Scientist: The starting design is a nanobody against a sugar phosphate isomerase/epimerase from the Terrabacteria group.

The target sequence is: MAFGIGLQPWTIRRELEQDYLGAFSRAATIGYQAAEVGLPPEGITPKEVKDHFDRIGLQALSCHTDFGQLTTNLAGLLEYVKEIRAKYVVLSYYRFSSHEEVLEVASALNDVGRKCKEAGVQLLYHNHDWEFTRFEGRYALDLLLEATDPELVQMELDVYWVQKGGEDPVAYLGKLRNRCPLLHMKDMEPGEEQFFAEVGEGILPMGEIVKMASEVGTEWLIVEQDECRRSPFDSIAISYRNLKKLGVIGDE

The nanobody, numbered sequentially along its chain, is: QVQLVESGGGSVQAGGSLRLSCAASGYYPHGYLMGWFRQAPGKEREGVAALNFDDLKPYYADSVKGRFTVSLDNAKNTVYLQMNSLKPEDTALYYCAANLSARVKELRPEDDYYWGQGTQVTVSA

The two are predicted to dock like this:
């Protein structure tokens, strides 16, 4: 079971605001091999991001974006993605209000996914819990997956949000054979609050999740923790070490 | 990076209307609260209206209830503030604000926010 281990830097967002490039250097020092990115902040160019990531040995794996960027500025987005050599573009979220809207968005994502493929990039959809709302008896996420071409639109499944949405993350991941190249590893504290936990410190069955990820062909495990009870750097170090204990790190 | 960009401010006579927009980008929320504060000259910043993205229920300050409406354009990731029946007392610098903590349900001035640059609303008698 060998995976790449990446970071969703939302976890360290305050530290990025203080020192964008330096915060990524600290993540690389902990052991993370890749990070997901957004557009760089004002005053930092894509070339500066690329050059820094090359220097510290960190891969810019994916670019998270919103639906408006995908549908009205895809060419500009793909130019940035090419500059930093990212492999994925990720729709970070969409809140569906009807069955019809799911189908409309699915159609748009197929078109975007086709254009991404022509540019050598894979489009992914990142879920939250609200995709486990039912329209006409079906989960919005199931409808979206059914209405999109698995070659053009794949998943970045977030196991915390699957659990919070009331579904079994192991079972749901099992439905995504060869369609979930990235997996968000986000853990959950016990209790009604369902607060975020460091990977391996919560109630999610991370060992079973990792096994299923291997079976379905997942390539990267991406750590994310939306809120931390301690320094976010301490949290991502704990999560990295716990993943290492699970034997998921391929190159040490 | 979270970015909030406001637009739609301006000058209007009492009784008139304005619509403010706040476009958010670089933002990966669940449970966040997005809304509007205002600050009149010589006064403290006060919460005006907000939308909680978990349940999409609006919150309004008592001084604006029935006159102001907050709404979301999900596809554009944009929050709007429709301001009707404007009064000279509504004159202020209006700030878009987002609190990205999963636990925040109210607009309180002491909480931590990402801020827009502000847009001026001026209501003449």
């Amino acid at each position: 079971m060998a995976f790449g281990i990446g970071l969703q830097p939302w976890t360290i967002r305050r530290e990025l605001e203080q020192d964008y490039l330096g915060a990524f250097s600290r993540a690389a020092t902990i052991g993370y091999q890749a990070a997901e990115v957004g557009l760089p902040p004002e005053g930092i160019t894509p070339k500066e991001v690329k050059d820094h990531f090359d220097r510290i040995g960190l891969q810019a794996l994916s670019c998270h974006t919103d639906f408006g960027q995908l549908t009205t500025n895809l060419a500009g987005l793909l130019e940035y993605v090419k500059e930093i050599r990212a492999k994925y573009v990720v729709l970070s979220y969409y809140r569906f209000s009807s069955h019809e809207e799911v189908l409309e968005v699915a159609s748009a994502l197929n078109d975007v996914g086709r254009k991404c493929k022509e540019a050598g990039v894979q489009l992914l959809y990142h879920n939250h819990d609200w995709e486990f709302t039912r329209f006409e008896g079906r989960y919005a996420l199931d409808l979206l997956l059914e209405a999109t071409d698995p070659e053009l639109v794949q998943m970045e499944l977030d196991v915390y949000w699957v659990q919070k949405g009331g579904e079994d993350p192991v079972a749901y991941l099992g439905k995504l054979r060869n369609r979930c190249p990235l997996l968000h590893m986000k853990d959950m504290e016990p209790g009604e609050e369902q607060f975020f936990a460091e990977v391996g410190e919560g109630i999610l069955p991370m060992g079973e999740i990792v096994k299923m990820a291997s079976e379905v062909g997942t390539e990267w495990l991406i750590v994310e923790q939306d809120e931390c009870r301690r320094s976010p750097f301490d949290s991502i170090a704990i999560s990295y070490r716990n993943l290492k204990k699970l034997g998921v790190i391929g190159d040490e | 990076q979270v970015q909030l960009v406001e637009s739609g401010g301006g000058s209007v006579q009492a009784g008139g209307s304005l619509r403010l927009s706040c476009a958010a980008s670089g933002y990966y929320p669940h449970g966040y609260l997005m809304g509007w504060f205002r600050q009149a000259p010589g006064k403290e910043r006060e919460g005006v209206a907000a939308l909680n993205f978990d349940d999409l229920k609006p919150y309004y300050a008592d001084s604006v209830k029935g006159r102001f409406t907050v709404s979301l354009d999900n596809a554009k990731n944009t929050v709007y503030l429709q301001m009707n029946s404007l009064k000279p007392e509504d004159t202020a610098l209006y700030y878009c604000a987002a609190n990205l903590s999963a636990r925040v349900k109210e607009l309180r001035p002491e909480d931590d926010y990402y801020w827009g640059q502000g847009t001026q609303v001026t209501v003449s008698a």

How does it sit?

Colleague: Its CDR1 lies against the target's Trp10, His64, Ser92 and Tyr93, while CDR2 and the framework hydrogen-bond to target Arg95. CDR3 touches Trp10, Phe195 and Phe196 and forms salt bridges with Arg14 and Glu193. All structures and outcomes here are computed, with no experimental check.

Scientist: The first round mutates the binder with Pro29Gly in CDR1 and Asp54Arg in CDR2. What happens?

Colleague: The result is expected to be a stronger binder and becomes the reference, our best so far. Asp54 only grazed target Arg95. Arginine makes a backbone hydrogen bond there, pairs with target Asp129 and lies against Trp130 and Trp161, surroundings that suit a long cation. Glycine gives up proline's packing on target Tyr93. Neither mutation is tested alone.

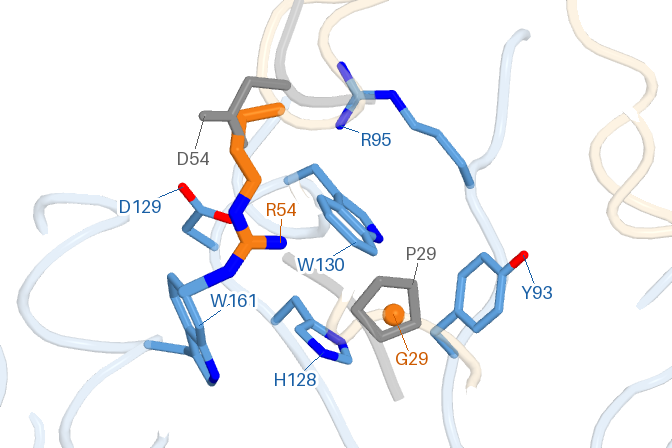
Asp54Arg and Pro29Gly near target Tyr93, Arg95, Asp129, Trp130 and Trp161, with old side chains gray, new ones orange and the target blue. Dashes in these pictures mark polar contacts in a single prediction; the text goes by what most predictions agree on, which may be fewer bonds.

Scientist: What about Tyr28Phe with Ala102Ile in CDR3?

Colleague: Predicted binding is about the same, so the reference stays. Binder residue 28 trades target Thr65 for His64. Isoleucine keeps alanine's contacts with target Phe196 and Glu227 and adds Lys164 and Phe195, without a net benefit for the pair.

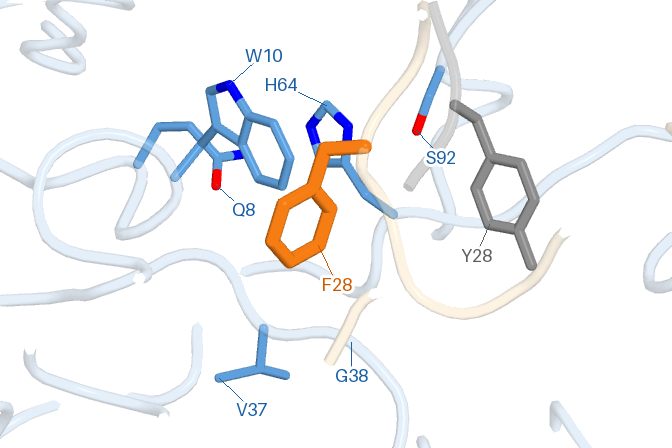
Tyr28Phe near target Trp10, His64 and Ser92, with the old binder overlaid on the new pose.

Scientist: And Leu100Thr with Ala102Met?

Colleague: We expect a stronger binder, and both mutations carry forward. Threonine rests on target Trp10 as leucine did, but also offers a hydroxyl near Arg13. Methionine keeps the backbone hydrogen bond to target Glu227 and spans Phe195 and Phe196. A flexible, greasy chain plausibly suits those rings, though the credit cannot be divided.

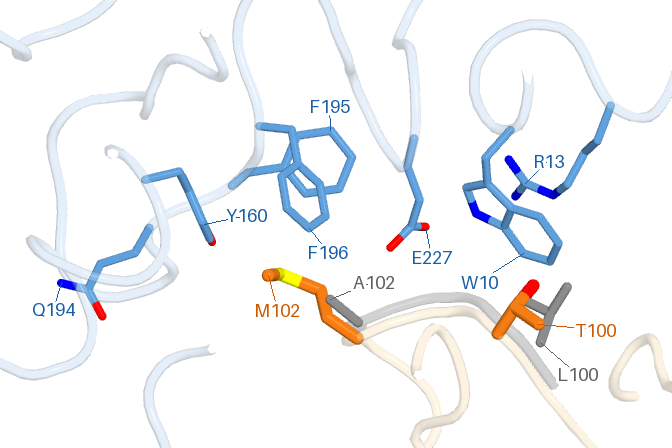
Ala102Met and Leu100Thr with target Trp10, Arg13, Phe195, Phe196 and Glu227.

Scientist: Does Phe53Leu in CDR2 matter?

Colleague: It is expected to bind about equally well and is not kept. Either residue hydrogen-bonds to target Arg95 through the backbone, which may make the ring dispensable.

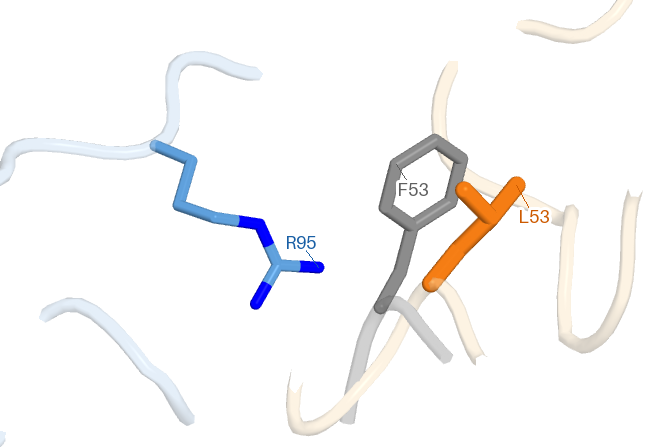
Phe53Leu beside target Arg95.

Scientist: How does Tyr113Asp in CDR3 fare?

Colleague: This one is expected to be a stronger binder and is the new reference. Tyrosine had no lasting target contact, whereas aspartate forms a salt bridge with target Arg14, taking over from binder Asp112. Position 113 may present the charge better.

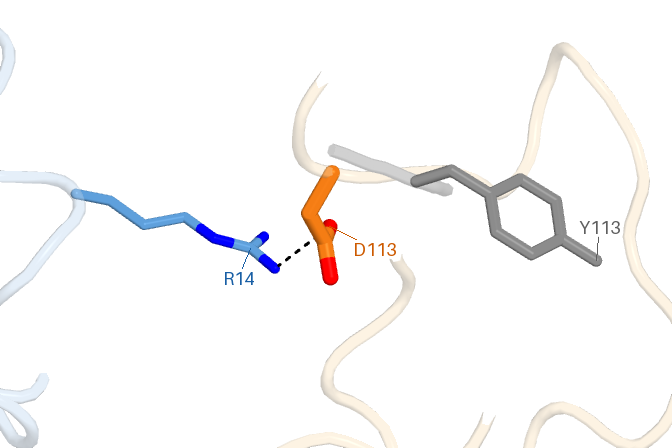
Tyr113Asp beside target Arg14.

Scientist: Binder Arg103 sits near the target's like-charged Arg229. What does Arg103Asn do?

Colleague: A weaker binder is expected, so arginine stays. Asparagine avoids that repulsion and hydrogen-bonds to target Glu193, but loses the salt bridge to it and the packing on Phe195. Those apparently outweigh the unfavorable neighbor.

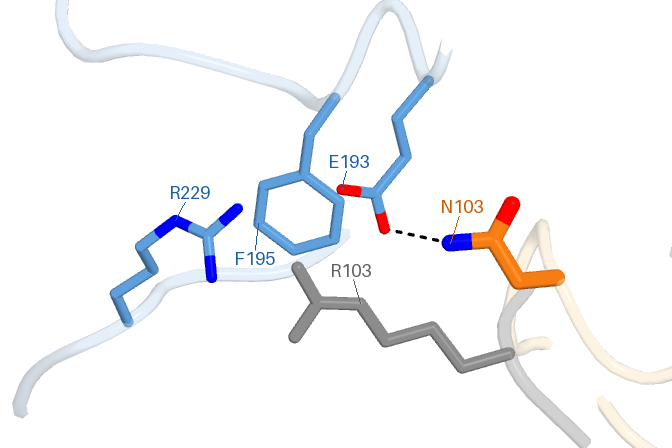
Arg103Asn with target Glu193, Phe195 and Arg229.

Scientist: What comes of Tyr28Arg?

Colleague: It is set aside as a predicted weaker binder. Tyrosine lay against target Thr65, Asp66, Ser92 and Tyr93. Arginine instead meets Gln8, Trp10 and His64 and pairs with Glu224. Since phenylalanine was tolerated in an earlier pair, an aromatic ring seems more useful here than that salt bridge.

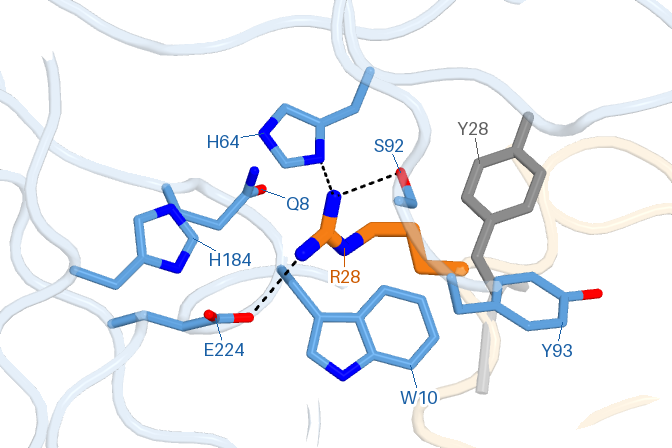
Tyr28Arg among target Gln8, Trp10, His64, Ser92, Tyr93 and Glu224.

Scientist: Suppose we combine Tyr27Phe in CDR1 with Ser101Asp in CDR3.

Colleague: Then we expect a weaker binder and keep neither. Binder residue 27 just brushes target Trp10 either way. Serine hydrogen-bonded to target Glu227, while aspartate puts a negative charge against that carboxylate. This is the likelier culprit, though it is not isolated.

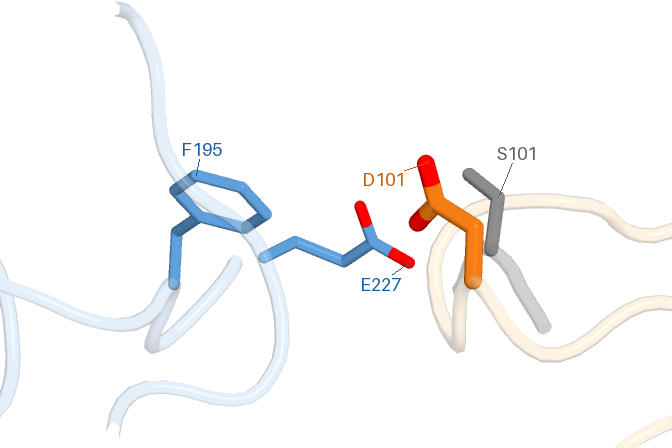
Ser101Asp near target Phe195 and Glu227.

Scientist: And a round with Thr100Ile and Ser101Ala?

Colleague: That design is expected to be a much weaker binder and is dropped. Isoleucine still packs on target Trp10 but cannot make threonine's hydrogen bond to Arg13. Alanine loses serine's bond to target Glu227, and binder Met102 loses its backbone bond there too. The hydroxyls probably anchor this loop, though their separate contributions are unknown.

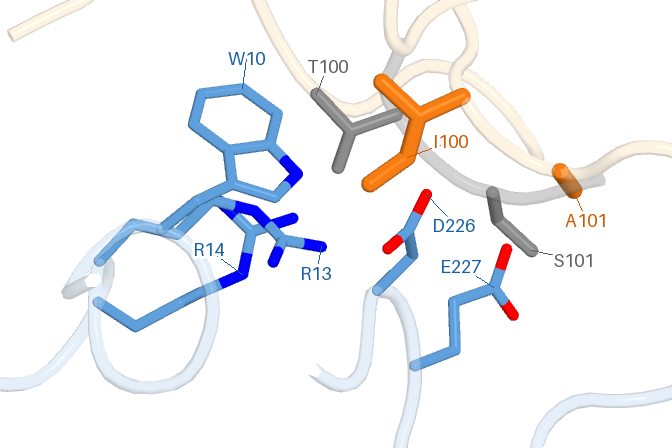
Thr100Ile and Ser101Ala with target Trp10, Arg13 and Glu227.

Scientist: What does Gly29Tyr give?

Colleague: An expected weaker binder, so glycine remains. Glycine skimmed target Tyr93, His128 and Trp130, and tyrosine only skims Trp10. Meanwhile binder Tyr28 loses target Thr65 and Asp66, suggesting that the bulk disturbs the loop.

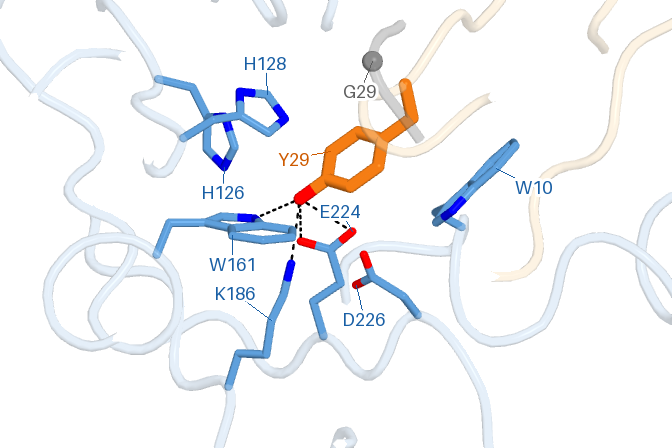
Gly29Tyr near target Trp10, His128, Trp161 and Glu224.

Scientist: How about Asp112Ile in CDR3?

Colleague: It is expected to be a stronger binder and becomes the reference. With binder Asp113 holding target Arg14, neither aspartate nor isoleucine at 112 has a steady target contact, so the contacts do not explain the gain.

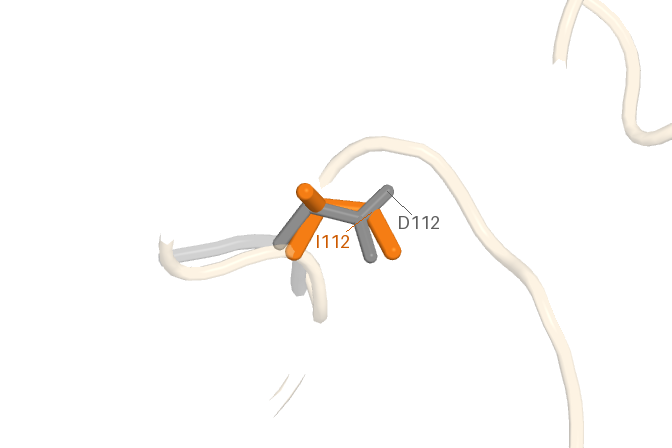
Asp112Ile, with no target residue close enough to draw.

Scientist: What is the effect of Gly26Leu in CDR1?

Colleague: Binding is predicted to weaken, and the reference stands. Leucine swaps a glancing contact with target Trp10 for one with Leu39, and binder Tyr114 loses its packing on target Glu17. The loop may need glycine's backbone freedom.

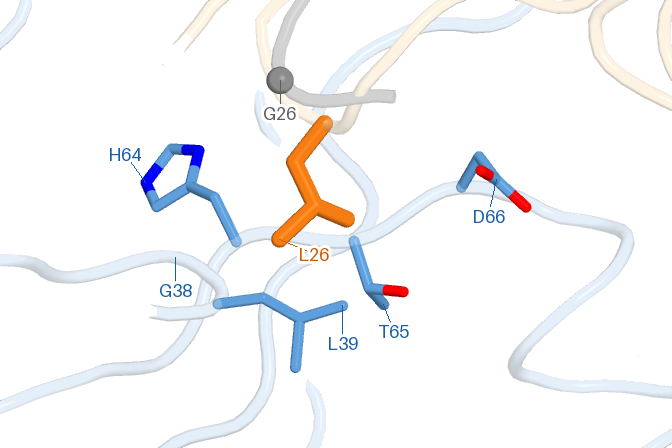
Gly26Leu near target Leu39, His64, Thr65 and Asp66.

Scientist: And Gly26Ser together with Gly29Arg?

Colleague: The pair is expected to make a weaker binder and is not adopted. Serine loses glycine's faint touch on target Trp10. Arginine leaves the vicinity of target Tyr93 to pack on Gln8 and pair with Glu224, while binder Tyr28 comes off Tyr93. This fits a preference for the glycines, without showing which matters more.

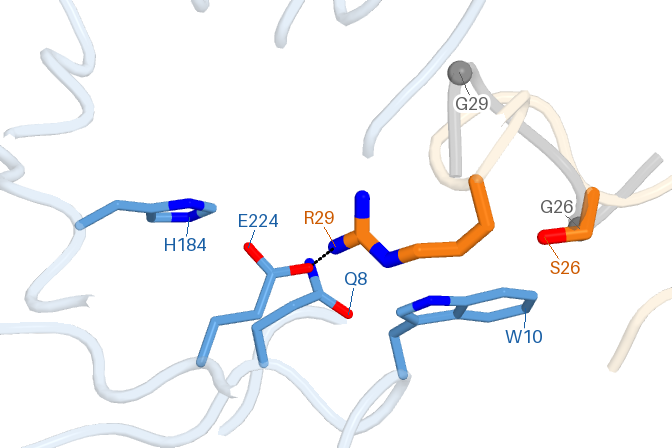
Gly29Arg and Gly26Ser near target Gln8, Trp10 and Glu224, with the old binder overlaid on the new pose.

Scientist: What happens with Leu56Val in CDR2?

Colleague: We expect a weaker binder, so leucine stays. Both pack on target Arg95, but with valine, binder Tyr28 loses target Tyr93 and binder Tyr114 stops packing on Glu17. The shorter chain may shift the pose, though the local contact gives no clear reason.

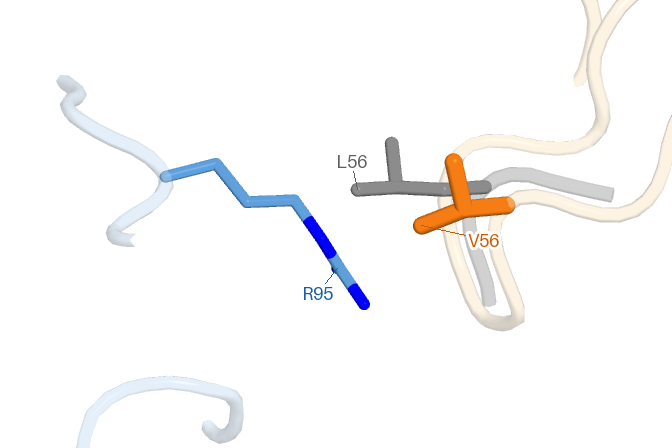
Leu56Val beside target Arg95.

Scientist: Which design is best overall?

Colleague: The one carrying Pro29Gly, Asp54Arg, Leu100Thr, Ala102Met, Asp112Ile and Tyr113Asp. It is expected to be a much stronger binder than the start, with a confidently modelled interface.

Its sequence is: QVQLVESGGGSVQAGGSLRLSCAASGYYGHGYLMGWFRQAPGKEREGVAALNFRDLKPYYADSVKGRFTVSLDNAKNTVYLQMNSLKPEDTALYYCAANTSMRVKELRPEDIDYWGQGTQVTVSA

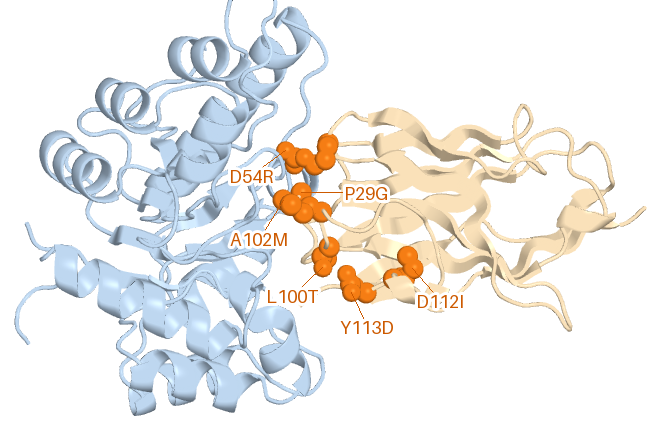
The final complex, with the target pale blue, the binder pale orange and side chains differing from the start as orange spheres.

Scientist: So what does this target want?

Colleague: The predictions favor arginine at binder position 54 for target Asp129 and its neighboring tryptophans, arginine at 103 for Glu193 and Phe195, and aspartate at 113 for Arg14. They favor small hydroxyl side chains at 100 and 101 for target Arg13 and Glu227, and methionine at 102 across Phe195 and Phe196. An aromatic at 28 suits the surface around target Ser92, and leucine at 56 suits Arg95. Isoleucine is favored at 112, for no evident reason. Binder Asn74, Asn77 and Tyr114 also hold target Arg95, Tyr93 and Glu17, but are never varied.

The predictions argue against enlarging binder Gly26 or Gly29, placing an acid beside target Glu227, or removing both hydroxyls at 100 and 101. They also disfavor reaching for target Glu224 with a CDR1 arginine, which gains a salt bridge but comes with lost packing and weaker predicted binding.